# Reading an Antibody Interface, Swap by Swap

The target is a CENP-V/GFA domain-containing protein from Pseudomonadota. Nothing here has been measured at the bench: the structures and the outcomes alike are computed.

Target: MSDIYQGSCLCTAVRYELQTAPKAVSHCHCSQCRKGHGALFATYGSVPRGALRILEGADYLTEYPSSESVLRAFCARCGSSLFWSRSQGEFADWISVALATLDTPFTPQKHKHIHLDSAVHGYPHT

Starting design, an antibody Fv with one heavy and one light chain: VH: EVQLQQSGAELVKPGASVKLSCTSSGFRTQNYYLQWVKQRPEEGLEWIGRIYSGGTYPKYDPKFQGKATITVDTSSNTAYLQLNSLTSEDTALYYCTRTRWILPYVIHYWGQGTLVTVSA VL: DIQMTQSPASLSASVGETVTITCRASGNIDHLLSWFQQKQGKSPQLLVYSSDRLADGVPSRFSGSGSGTQYSLKINSLQPEDFGTYYCQHGSNLSTTFGGGTKLEIK

A model of the two together, with the target as the first chain:
Amino acid sequence: MSDIYQGSCLCTAVRYELQTAPKAVSHCHCSQCRKGHGALFATYGSVPRGALRILEGADYLTEYPSSESVLRAFCARCGSSLFWSRSQGEFADWISVALATLDTPFTPQKHKHIHLDSAVHGYPHT
Amino acid sequence: EVQLQQSGAELVKPGASVKLSCTSSGFRTQNYYLQWVKQRPEEGLEWIGRIYSGGTYPKYDPKFQGKATITVDTSSNTAYLQLNSLTSEDTALYYCTRTRWILPYVIHYWGQGTLVTVSA
Amino acid sequence: DIQMTQSPASLSASVGETVTITCRASGNIDHLLSWFQQKQGKSPQLLVYSSDRLADGVPSRFSGSGSGTQYSLKINSLQPEDFGTYYCQHGSNLSTTFGGGTKLEIK
């Protein structure tokens, strides 16, 4: 079975591996995702934390607590946004991965846009 | 160089309380999970609980609820373990540990341990 | 919650031998398992995490394997510094559990 997905930050100092395909793929237009990525929206997919392996560069990962229970991780060297997670609750054992940082091809079967009420106007998103 | 520096040994009487400390230094980030682990003489490791470095979200093993309180002083990067109503079963070596946030169940760092002796 | 059963409780071996220590979980733990070495009078030290990833600075004679509910630590060609106590550890639901330990003694 080849359900392994590899990804990296822009400078490749951080390299990671997903032991399963990301699920619950969404394109988030909320203001935190837009500002955190410097983008019109951010695309995430989720895996169980046990499926995420940091292959290299764990010391370069820096995290920002963007809300009471949400942590966002990015590379301290190049700034690439990589992960989103909760520190408490039922989803604390899941981690969301910025899918644009995958190096292995991945096409989700289902995906959706969320928080469109916060989207930047005038750009197509379908 | 990263370090977890724990407070010194304690000799206390039954029924008293004690507060142990663990100070983090040399780490680049301030977001982590800190945990306390108990080891009685000639016995294995017992997890007491954890706390997020921001001083919120403590969680305890059920055996230590009511016995232990974990807190953090974020300004000094110091975590504390308070043990109440001490008995001889609390005589043990107590370790603070730290995970990286991204790997919250991987205990990369251990303090040197603090010996607590409960004696009449 | 998940319970970890570690075996054997003690083991005698000679320098140069290969030994295997096992850890069995009461339910599927999806590779969320670490191995630690504790020498007399010292803090535990991480050897392996995520079931088979060596921690930095750990000699390659150590290896981890397993899946589901059963995991192993293998030590090839034992060295004098390898004797001590070994623990497995699992974490989930913001909680942590240790195995009972394996004391590895020189024969």

Residues are numbered sequentially along each chain shown. In the starting model, heavy-chain Trp101 and Ile102, in CDR-H3, cover a greasy patch that includes the target's Leu52, Ile54, Leu61, Leu71 and Phe83. Around it lie charged partners: heavy-chain Arg100 pairs with the target's Asp59, and light-chain Asp52 with the target's Arg53. CDR-H1 sits by the target's Glu63, and CDR-L3 by its Asp93.

Each step tests a group of swaps on the template, the best design so far. A group predicted to bind better becomes the new template; otherwise the template stays.

## Step 1: heavy-chain p.Asn31Val, p.Tyr52Ser, p.Tyr57Asp; light-chain p.Arg53Phe

I'd be much obliged if you could tell me whether these swaps, in CDR-H1, CDR-H2 and CDR-L2, improve the affinity of this binder for the target.

Result: No, predicted affinity drops. The template stays. Before the swaps, heavy-chain Asn31 rests against the target's Glu63, Tyr57 covers Glu68 and Gln88, and Tyr52 only grazes Leu71. Light-chain Arg53 hydrogen-bonds to the backbone of the target's Ile54 and Leu55. The variant has no trustworthy modelled pose, so its new contacts are unknown. One likely cost is that phenylalanine cannot replace arginine's hydrogen bonds.

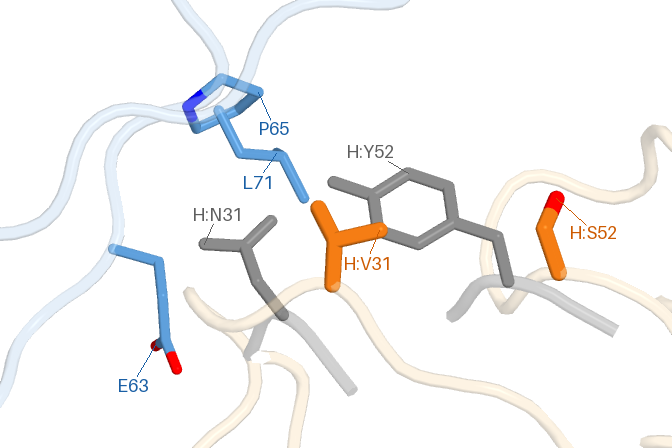
Heavy-chain p.Asn31Val and p.Tyr52Ser near the target's Glu63, Pro65 and Leu71, with old side chains gray, new ones orange and target residues blue. Here and below, any dashes link polar atoms that lie close in one sampled model; the text goes by what most predictions agree on, which may be fewer bonds.

## Step 2: heavy-chain p.Thr29Ser, p.Gly54Phe, p.Gly55Asp; light-chain p.His31Phe

After these swaps in CDR-H1, CDR-H2 and CDR-L1, does the binder bind the target more or less avidly?

Result: More avidly, by prediction, and all four swaps enter the template. Heavy-chain Ser29 keeps threonine's hydrogen bond to the target's Glu63 but loses its packing. Phe54 has no steady contact, while Asp55 and light-chain Phe31 just reach Gln88 and Gly50. Elsewhere, heavy-chain Asn31 gains a hydrogen bond to Glu63, but Arg100 loses its salt bridge with Asp59. This mixed exchange does not clearly explain the gain.

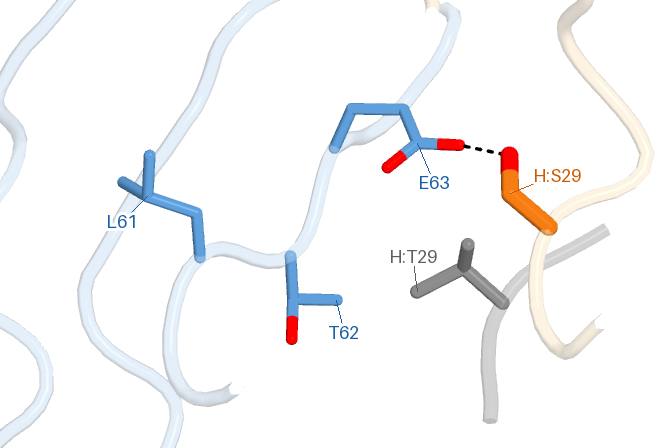
Heavy-chain p.Thr29Ser beside the target's Leu61, Thr62 and Glu63.

## Step 3: heavy-chain p.Tyr52Phe, p.Arg100Gln, p.Pro104Glu; light-chain p.Asn93Asp

Quick sanity check on these swaps in CDR-H2, CDR-H3 and CDR-L3: gain, loss, or wash?

Result: Loss, and a large one by prediction. The template stays. There, heavy-chain Tyr52 lies on the target's Ser87, Pro104 on Arg49, and Arg100 skims Ala58. Light-chain Asn93 hydrogen-bonds to the backbone of Gly89, and its own backbone bonds to Asp93. The variant's pose is too uncertain to read. A light-chain aspartate close to the target's Asp93 may suffer from like-charge repulsion.

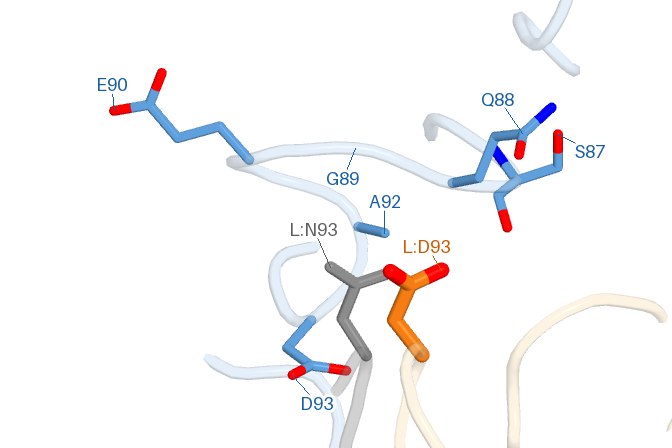
Light-chain p.Asn93Asp with the target's Ser87, Gln88, Gly89, Glu90, Ala92 and Asp93.

## Step 4: heavy-chain p.Tyr33Thr, p.Ile102Arg; light-chain p.Phe31Thr, p.Ser92Leu

Do these swaps, in CDR-H1, CDR-H3, CDR-L1 and CDR-L3, improve the binder's affinity for the target?

Result: No, predicted affinity drops sharply. The template stays. Its heavy-chain Ile102 nestles among the target's Leu52, Ile54, Leu61 and Phe83, and Tyr33 contacts Ser87 and hydrogen-bonds to its backbone. Light-chain Phe31 and Ser92 make only marginal contacts, with Gly50 and Asp93. No dependable pose emerges for the variant, but a charged arginine probably suits that greasy pocket poorly.

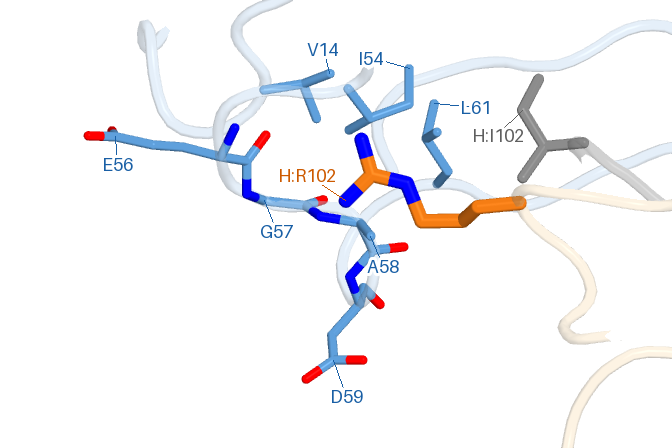
Heavy-chain p.Ile102Arg, laid onto the earlier design's pose, with the target's Val14, Ile54, Glu56, Gly57, Ala58, Asp59 and Leu61.

## Step 5: heavy-chain p.Asn31Tyr, p.Leu34Ile, p.Ile102Val

After these swaps, two in CDR-H1 and one in CDR-H3, does the binder bind the target more or less avidly?

Result: Less avidly, by prediction, so the template stays. The modelled binder shifts on the target. Heavy-chain Tyr31 gains contact with Pro65 but loses asparagine's hydrogen bond to Glu63. Val102 leaves the greasy pocket for Glu63 and Leu71, and position 34 touches nothing before or after. Arg100 regains its salt bridge with Asp59, yet Trp101 loses its backbone hydrogen bond to Arg49. Tyrosine's extra bulk may contribute to the shift, but the swaps cannot be separated.

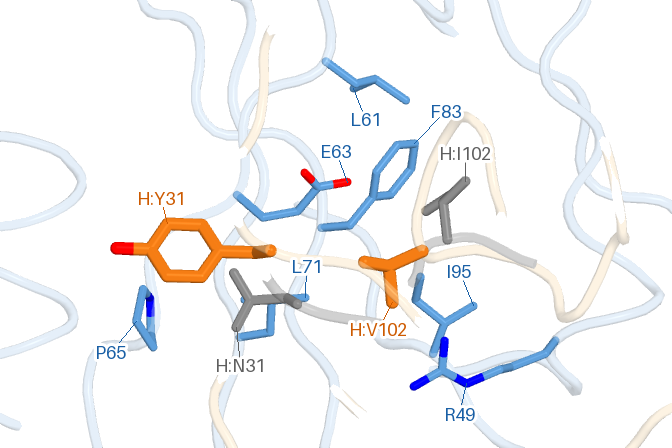
Heavy-chain p.Asn31Tyr and p.Ile102Val with the target's Arg49, Leu61, Glu63, Pro65, Leu71, Phe83 and Ile95.

## Step 6: heavy-chain p.Tyr57Asp, p.Ile102Val

Quick sanity check on this pair, in CDR-H2 and CDR-H3: gain, loss, or wash?

Result: Loss, again large by prediction. The template stays. Its heavy-chain Tyr57 has no steady contact at this stage, whereas Ile102 fills the pocket formed by the target's Leu52, Ile54, Leu61 and Phe83. The variant cannot be placed reliably. Valine is still greasy but smaller, so it may fill this pocket less well in this template.

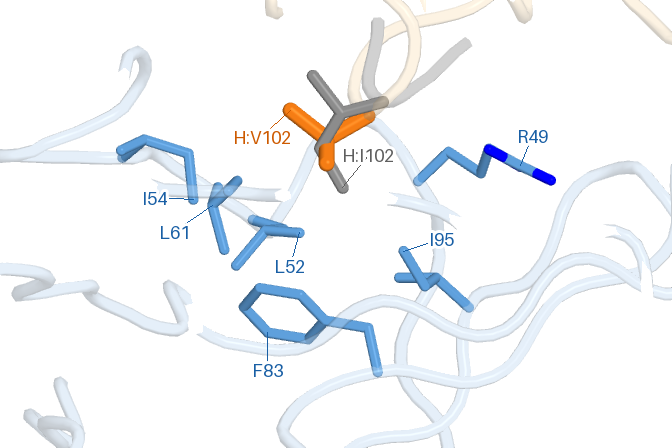
Heavy-chain p.Ile102Val near the target's Arg49, Leu52, Ile54, Leu61, Phe83 and Ile95.

## Step 7: heavy-chain p.Tyr52Ser, p.Trp101Pro; light-chain p.Asn93Ser

Would these swaps, in CDR-H2, CDR-H3 and CDR-L3, improve the binder's affinity for the target?

Result: Yes, predicted affinity improves, and all three swaps join the template. Heavy-chain Ser52 gives up tyrosine's contact with Ser87. Pro101 keeps the backbone hydrogen bond to Arg49 and contact with Glu63 and Leu71, though tryptophan's hydrogen bond to Glu63 is gone. Light-chain Ser93 keeps its backbone bond to the target's Asp93 and adds one from its side chain. Heavy-chain Phe54 now reaches Pro65 and Leu71, perhaps because smaller neighbors leave it room.

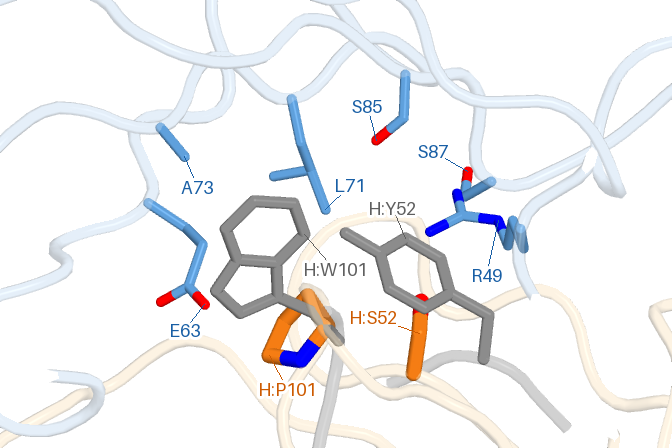
Heavy-chain p.Tyr52Ser and p.Trp101Pro with the target's Arg49, Glu63, Leu71, Ala73, Ser85 and Ser87.

## Step 8: heavy-chain p.Ser29Tyr, p.Tyr105Ile; light-chain p.Phe31Tyr

After these swaps in CDR-H1, CDR-H3 and CDR-L1, does the binder bind the target more or less avidly?

Result: Far less avidly, by prediction. The template stays. All three new side chains lack steady target contact. The clearest loss is heavy-chain Tyr105's hydrogen bond to Asp93, which isoleucine's greasy side chain cannot make. Pro101 also leaves Glu63, and Pro104 leaves Arg49. New contacts from Tyr33, Arg50 and Phe54 do not appear to compensate.

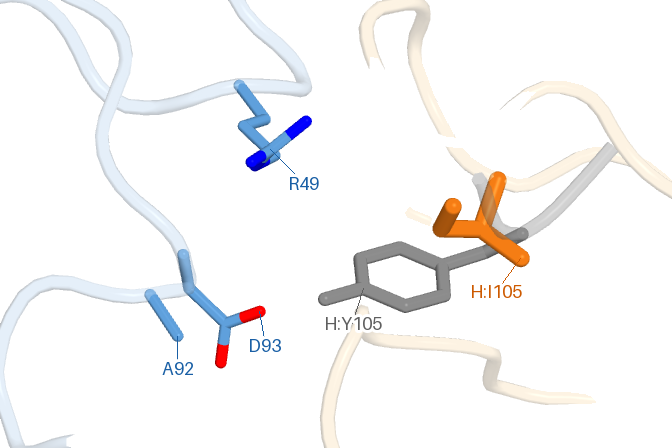
Heavy-chain p.Tyr105Ile beside the target's Arg49, Ala92 and Asp93.

## Step 9: heavy-chain p.Tyr57Lys, p.Ile102Pro; light-chain p.Leu32His

Quick sanity check on these swaps in CDR-H2, CDR-H3 and CDR-L1: gain, loss, or wash?

Result: Loss, a large one by prediction, so the template stays. Yet the new residues look busy. Heavy-chain Lys57 forms a salt bridge with Glu68 in place of tyrosine's hydrogen bond and packing. Pro102 touches more of the greasy pocket than isoleucine does, and light-chain His32 bonds to the backbone of Gly50. Against this, heavy-chain Asp55 loses its hydrogen bond to Gln88, and Pro101 its contact with Leu71. The contacts alone do not explain so large a drop.

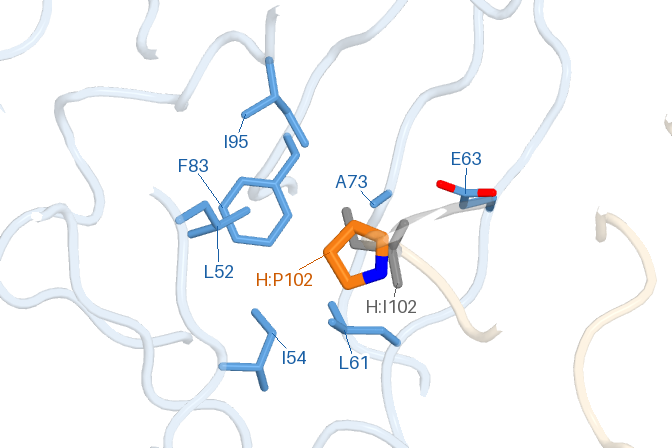
Heavy-chain p.Ile102Pro with the target's Leu52, Ile54, Leu61, Glu63, Ala73, Phe83 and Ile95.

## Step 10: heavy-chain p.Asn31Asp; light-chain p.Leu32Ile, p.Arg53Lys, p.Ser92Gln

Do these swaps, in CDR-H1 and all three light-chain CDRs, improve the binder's affinity for the target?

Result: No, predicted affinity drops, and the template stays. Heavy-chain Asp31 still touches Pro65 but loses asparagine's hydrogen bond to the backbone of Glu63. Light-chain Lys53 only skims the target's Arg53, Ile54 and Leu55, where arginine rests firmly on Arg53. Positions 32 and 92 keep much the same contacts. Placing a negative aspartate near the target's Glu63 may add repulsion.

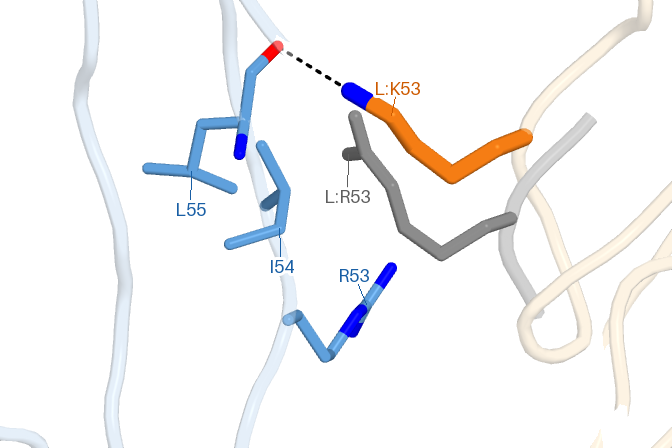
Light-chain p.Arg53Lys with the target's Arg53, Ile54 and Leu55.

## Step 11: heavy-chain p.Ile102Val; light-chain p.Leu32Ser

After this pair, in CDR-H3 and CDR-L1, does the binder bind the target more or less avidly?

Result: More avidly, by prediction, and both swaps enter the template. Heavy-chain Val102 keeps isoleucine's contact with Phe83 and adds Ile95. Light-chain Ser32 merely grazes Gly50, which leucine covers. Around them, heavy-chain Asn31 reaches Leu71, Arg100 reaches Ala58 and Leu103 reaches Leu52, while Phe54 leaves Pro65. Valine's compact, greasy side chain may suit the pocket in this template, but the pair hides each swap's share.

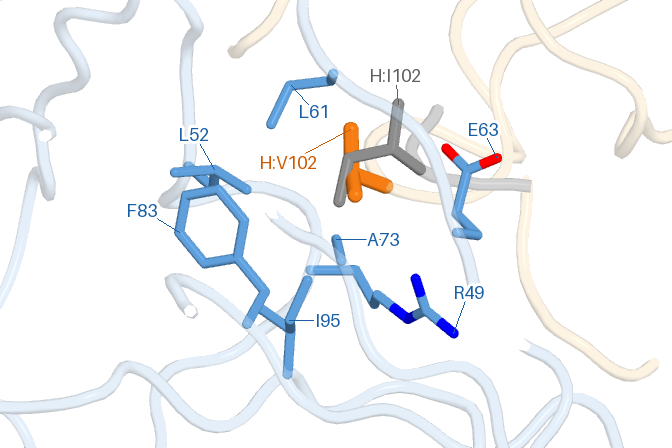
Heavy-chain p.Ile102Val with the target's Arg49, Leu52, Leu61, Glu63, Ala73, Phe83 and Ile95.

## Step 12: heavy-chain p.Phe54Tyr, p.Pro101Arg, p.Pro104Leu

Quick sanity check on these swaps in CDR-H2 and CDR-H3: gain, loss, or wash?

Result: Wash, by prediction, so the template stays. Heavy-chain Tyr54 trades Leu71 and Ser87 for Pro65. Arg101 hydrogen-bonds to the backbone of Asp59 and Leu61 but gives up proline's backbone bond to Arg49. Leu104 only brushes Arg49, and Arg100 loses its salt bridge with Asp59. New polar contacts probably offset those lost.

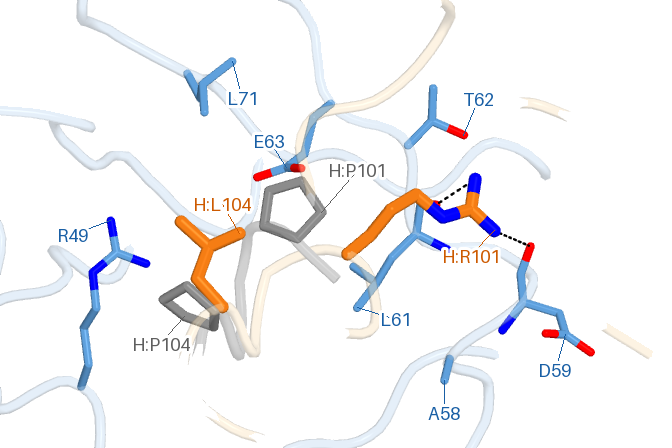
Heavy-chain p.Pro101Arg and p.Pro104Leu with the target's Arg49, Ala58, Asp59, Leu61, Thr62, Glu63 and Leu71.

## Step 13: heavy-chain p.Tyr57Asp, p.Thr99Gly

Does this pair, in CDR-H2 and CDR-H3, improve the binder's affinity for the target?

Result: No, predicted affinity is steady, and the template stays. Heavy-chain Asp57 loses tyrosine's hydrogen bond to Glu68 and just reaches Gln88; position 99 has no steady contact either way. Ser29 and Asn31 loosen from Glu63, while Tyr33 bonds to the backbone of Ser87 and Val102 gains contact with Leu61. Aspartate and Glu68 are both negative, a likely cost that the gains elsewhere may balance.

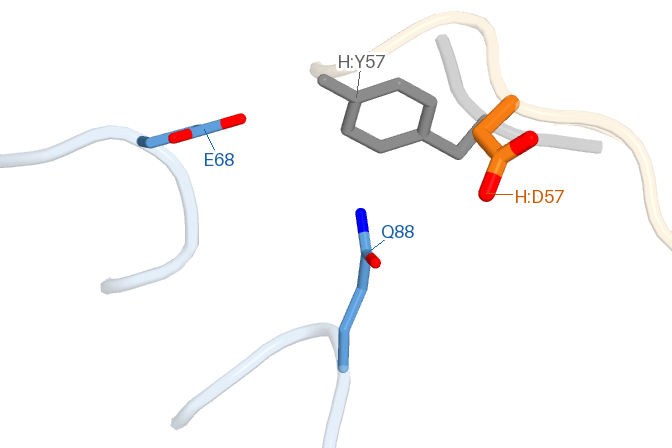
Heavy-chain p.Tyr57Asp near the target's Glu68 and Gln88.

## Step 14: heavy-chain p.Tyr33Arg, p.Asp55Phe, p.Tyr105Arg

After these swaps, one in each heavy-chain CDR, does the binder bind the target more or less avidly?

Result: Less avidly, by prediction, so the template stays. Heavy-chain Arg33 forms a salt bridge with Glu63, and Phe55 spreads over Pro65, Glu68, Ser69, Leu71 and Ser87. But Asp55's hydrogen bonds to Ser87 and Gln88 disappear, as do those from Ser29 and Asn31 to Glu63. Arg105 pairs with Asp93 yet sits close to the target's Arg49, where like charges may repel.

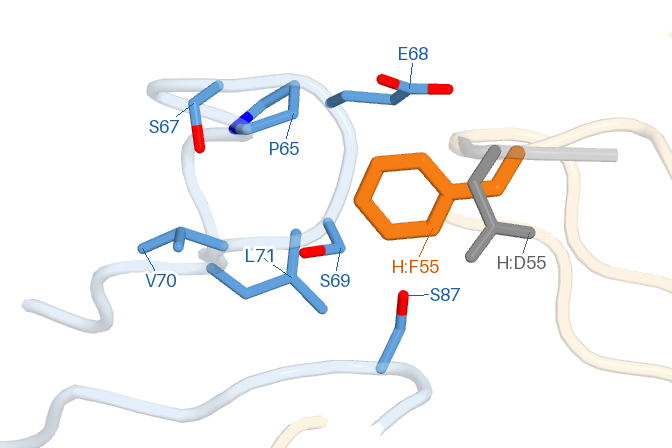
Heavy-chain p.Asp55Phe with the target's Pro65, Ser67, Glu68, Ser69, Val70, Leu71 and Ser87.

## The final template

The best design overall is the one from Step 11, predicted to bind far better than the start.

Final design: VH: EVQLQQSGAELVKPGASVKLSCTSSGFRSQNYYLQWVKQRPEEGLEWIGRISSFDTYPKYDPKFQGKATITVDTSSNTAYLQLNSLTSEDTALYYCTRTRPVLPYVIHYWGQGTLVTVSA VL: DIQMTQSPASLSASVGETVTITCRASGNIDFSLSWFQQKQGKSPQLLVYSSDRLADGVPSRFSGSGSGTQYSLKINSLQPEDFGTYYCQHGSSLSTTFGGGTKLEIK

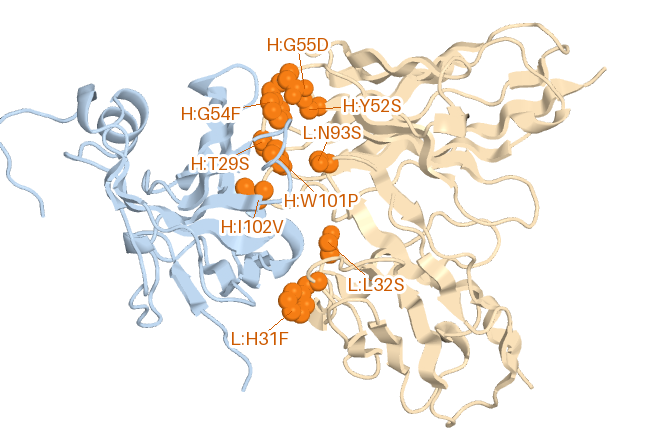
The whole final complex, with the target pale blue, the binder pale orange and the side chains that differ from the start shown as orange spheres.

## What this target wants from a binder

The predictions favor a compact, greasy residue at heavy-chain 102, facing the target's Phe83 and Ile95. Valine's success depends on context: it appears in losing groups before Pro101 arrives and in a winning one after. Arginine and proline there appear only in groups with large predicted losses.

Around that center, polar partners matter. Heavy-chain Asn31 is worth keeping by Glu63, since valine, tyrosine and aspartate all sit in losing groups. Tyr105 serves Asp93 better than isoleucine or arginine seems to. Light-chain Arg53 outlasts phenylalanine and lysine, and Asp52, never varied, pairs with the target's Arg53. Ser93 is favored over asparagine as part of a group, while aspartate there risks repulsion from the target's Asp93.

Some positions look more tolerant. Heavy-chain 54 accepts phenylalanine or tyrosine, and 101 accepts proline or arginine, at least in the combination tried. Tyr57 can become aspartate without predicted cost in the final template, though not in earlier groups.

Avoid charge in the greasy pocket and like charges face to face, and do not simply count contacts: Steps 9 and 14 add several and are still predicted to lose. Because most swaps arrive together, these are leanings, not proofs.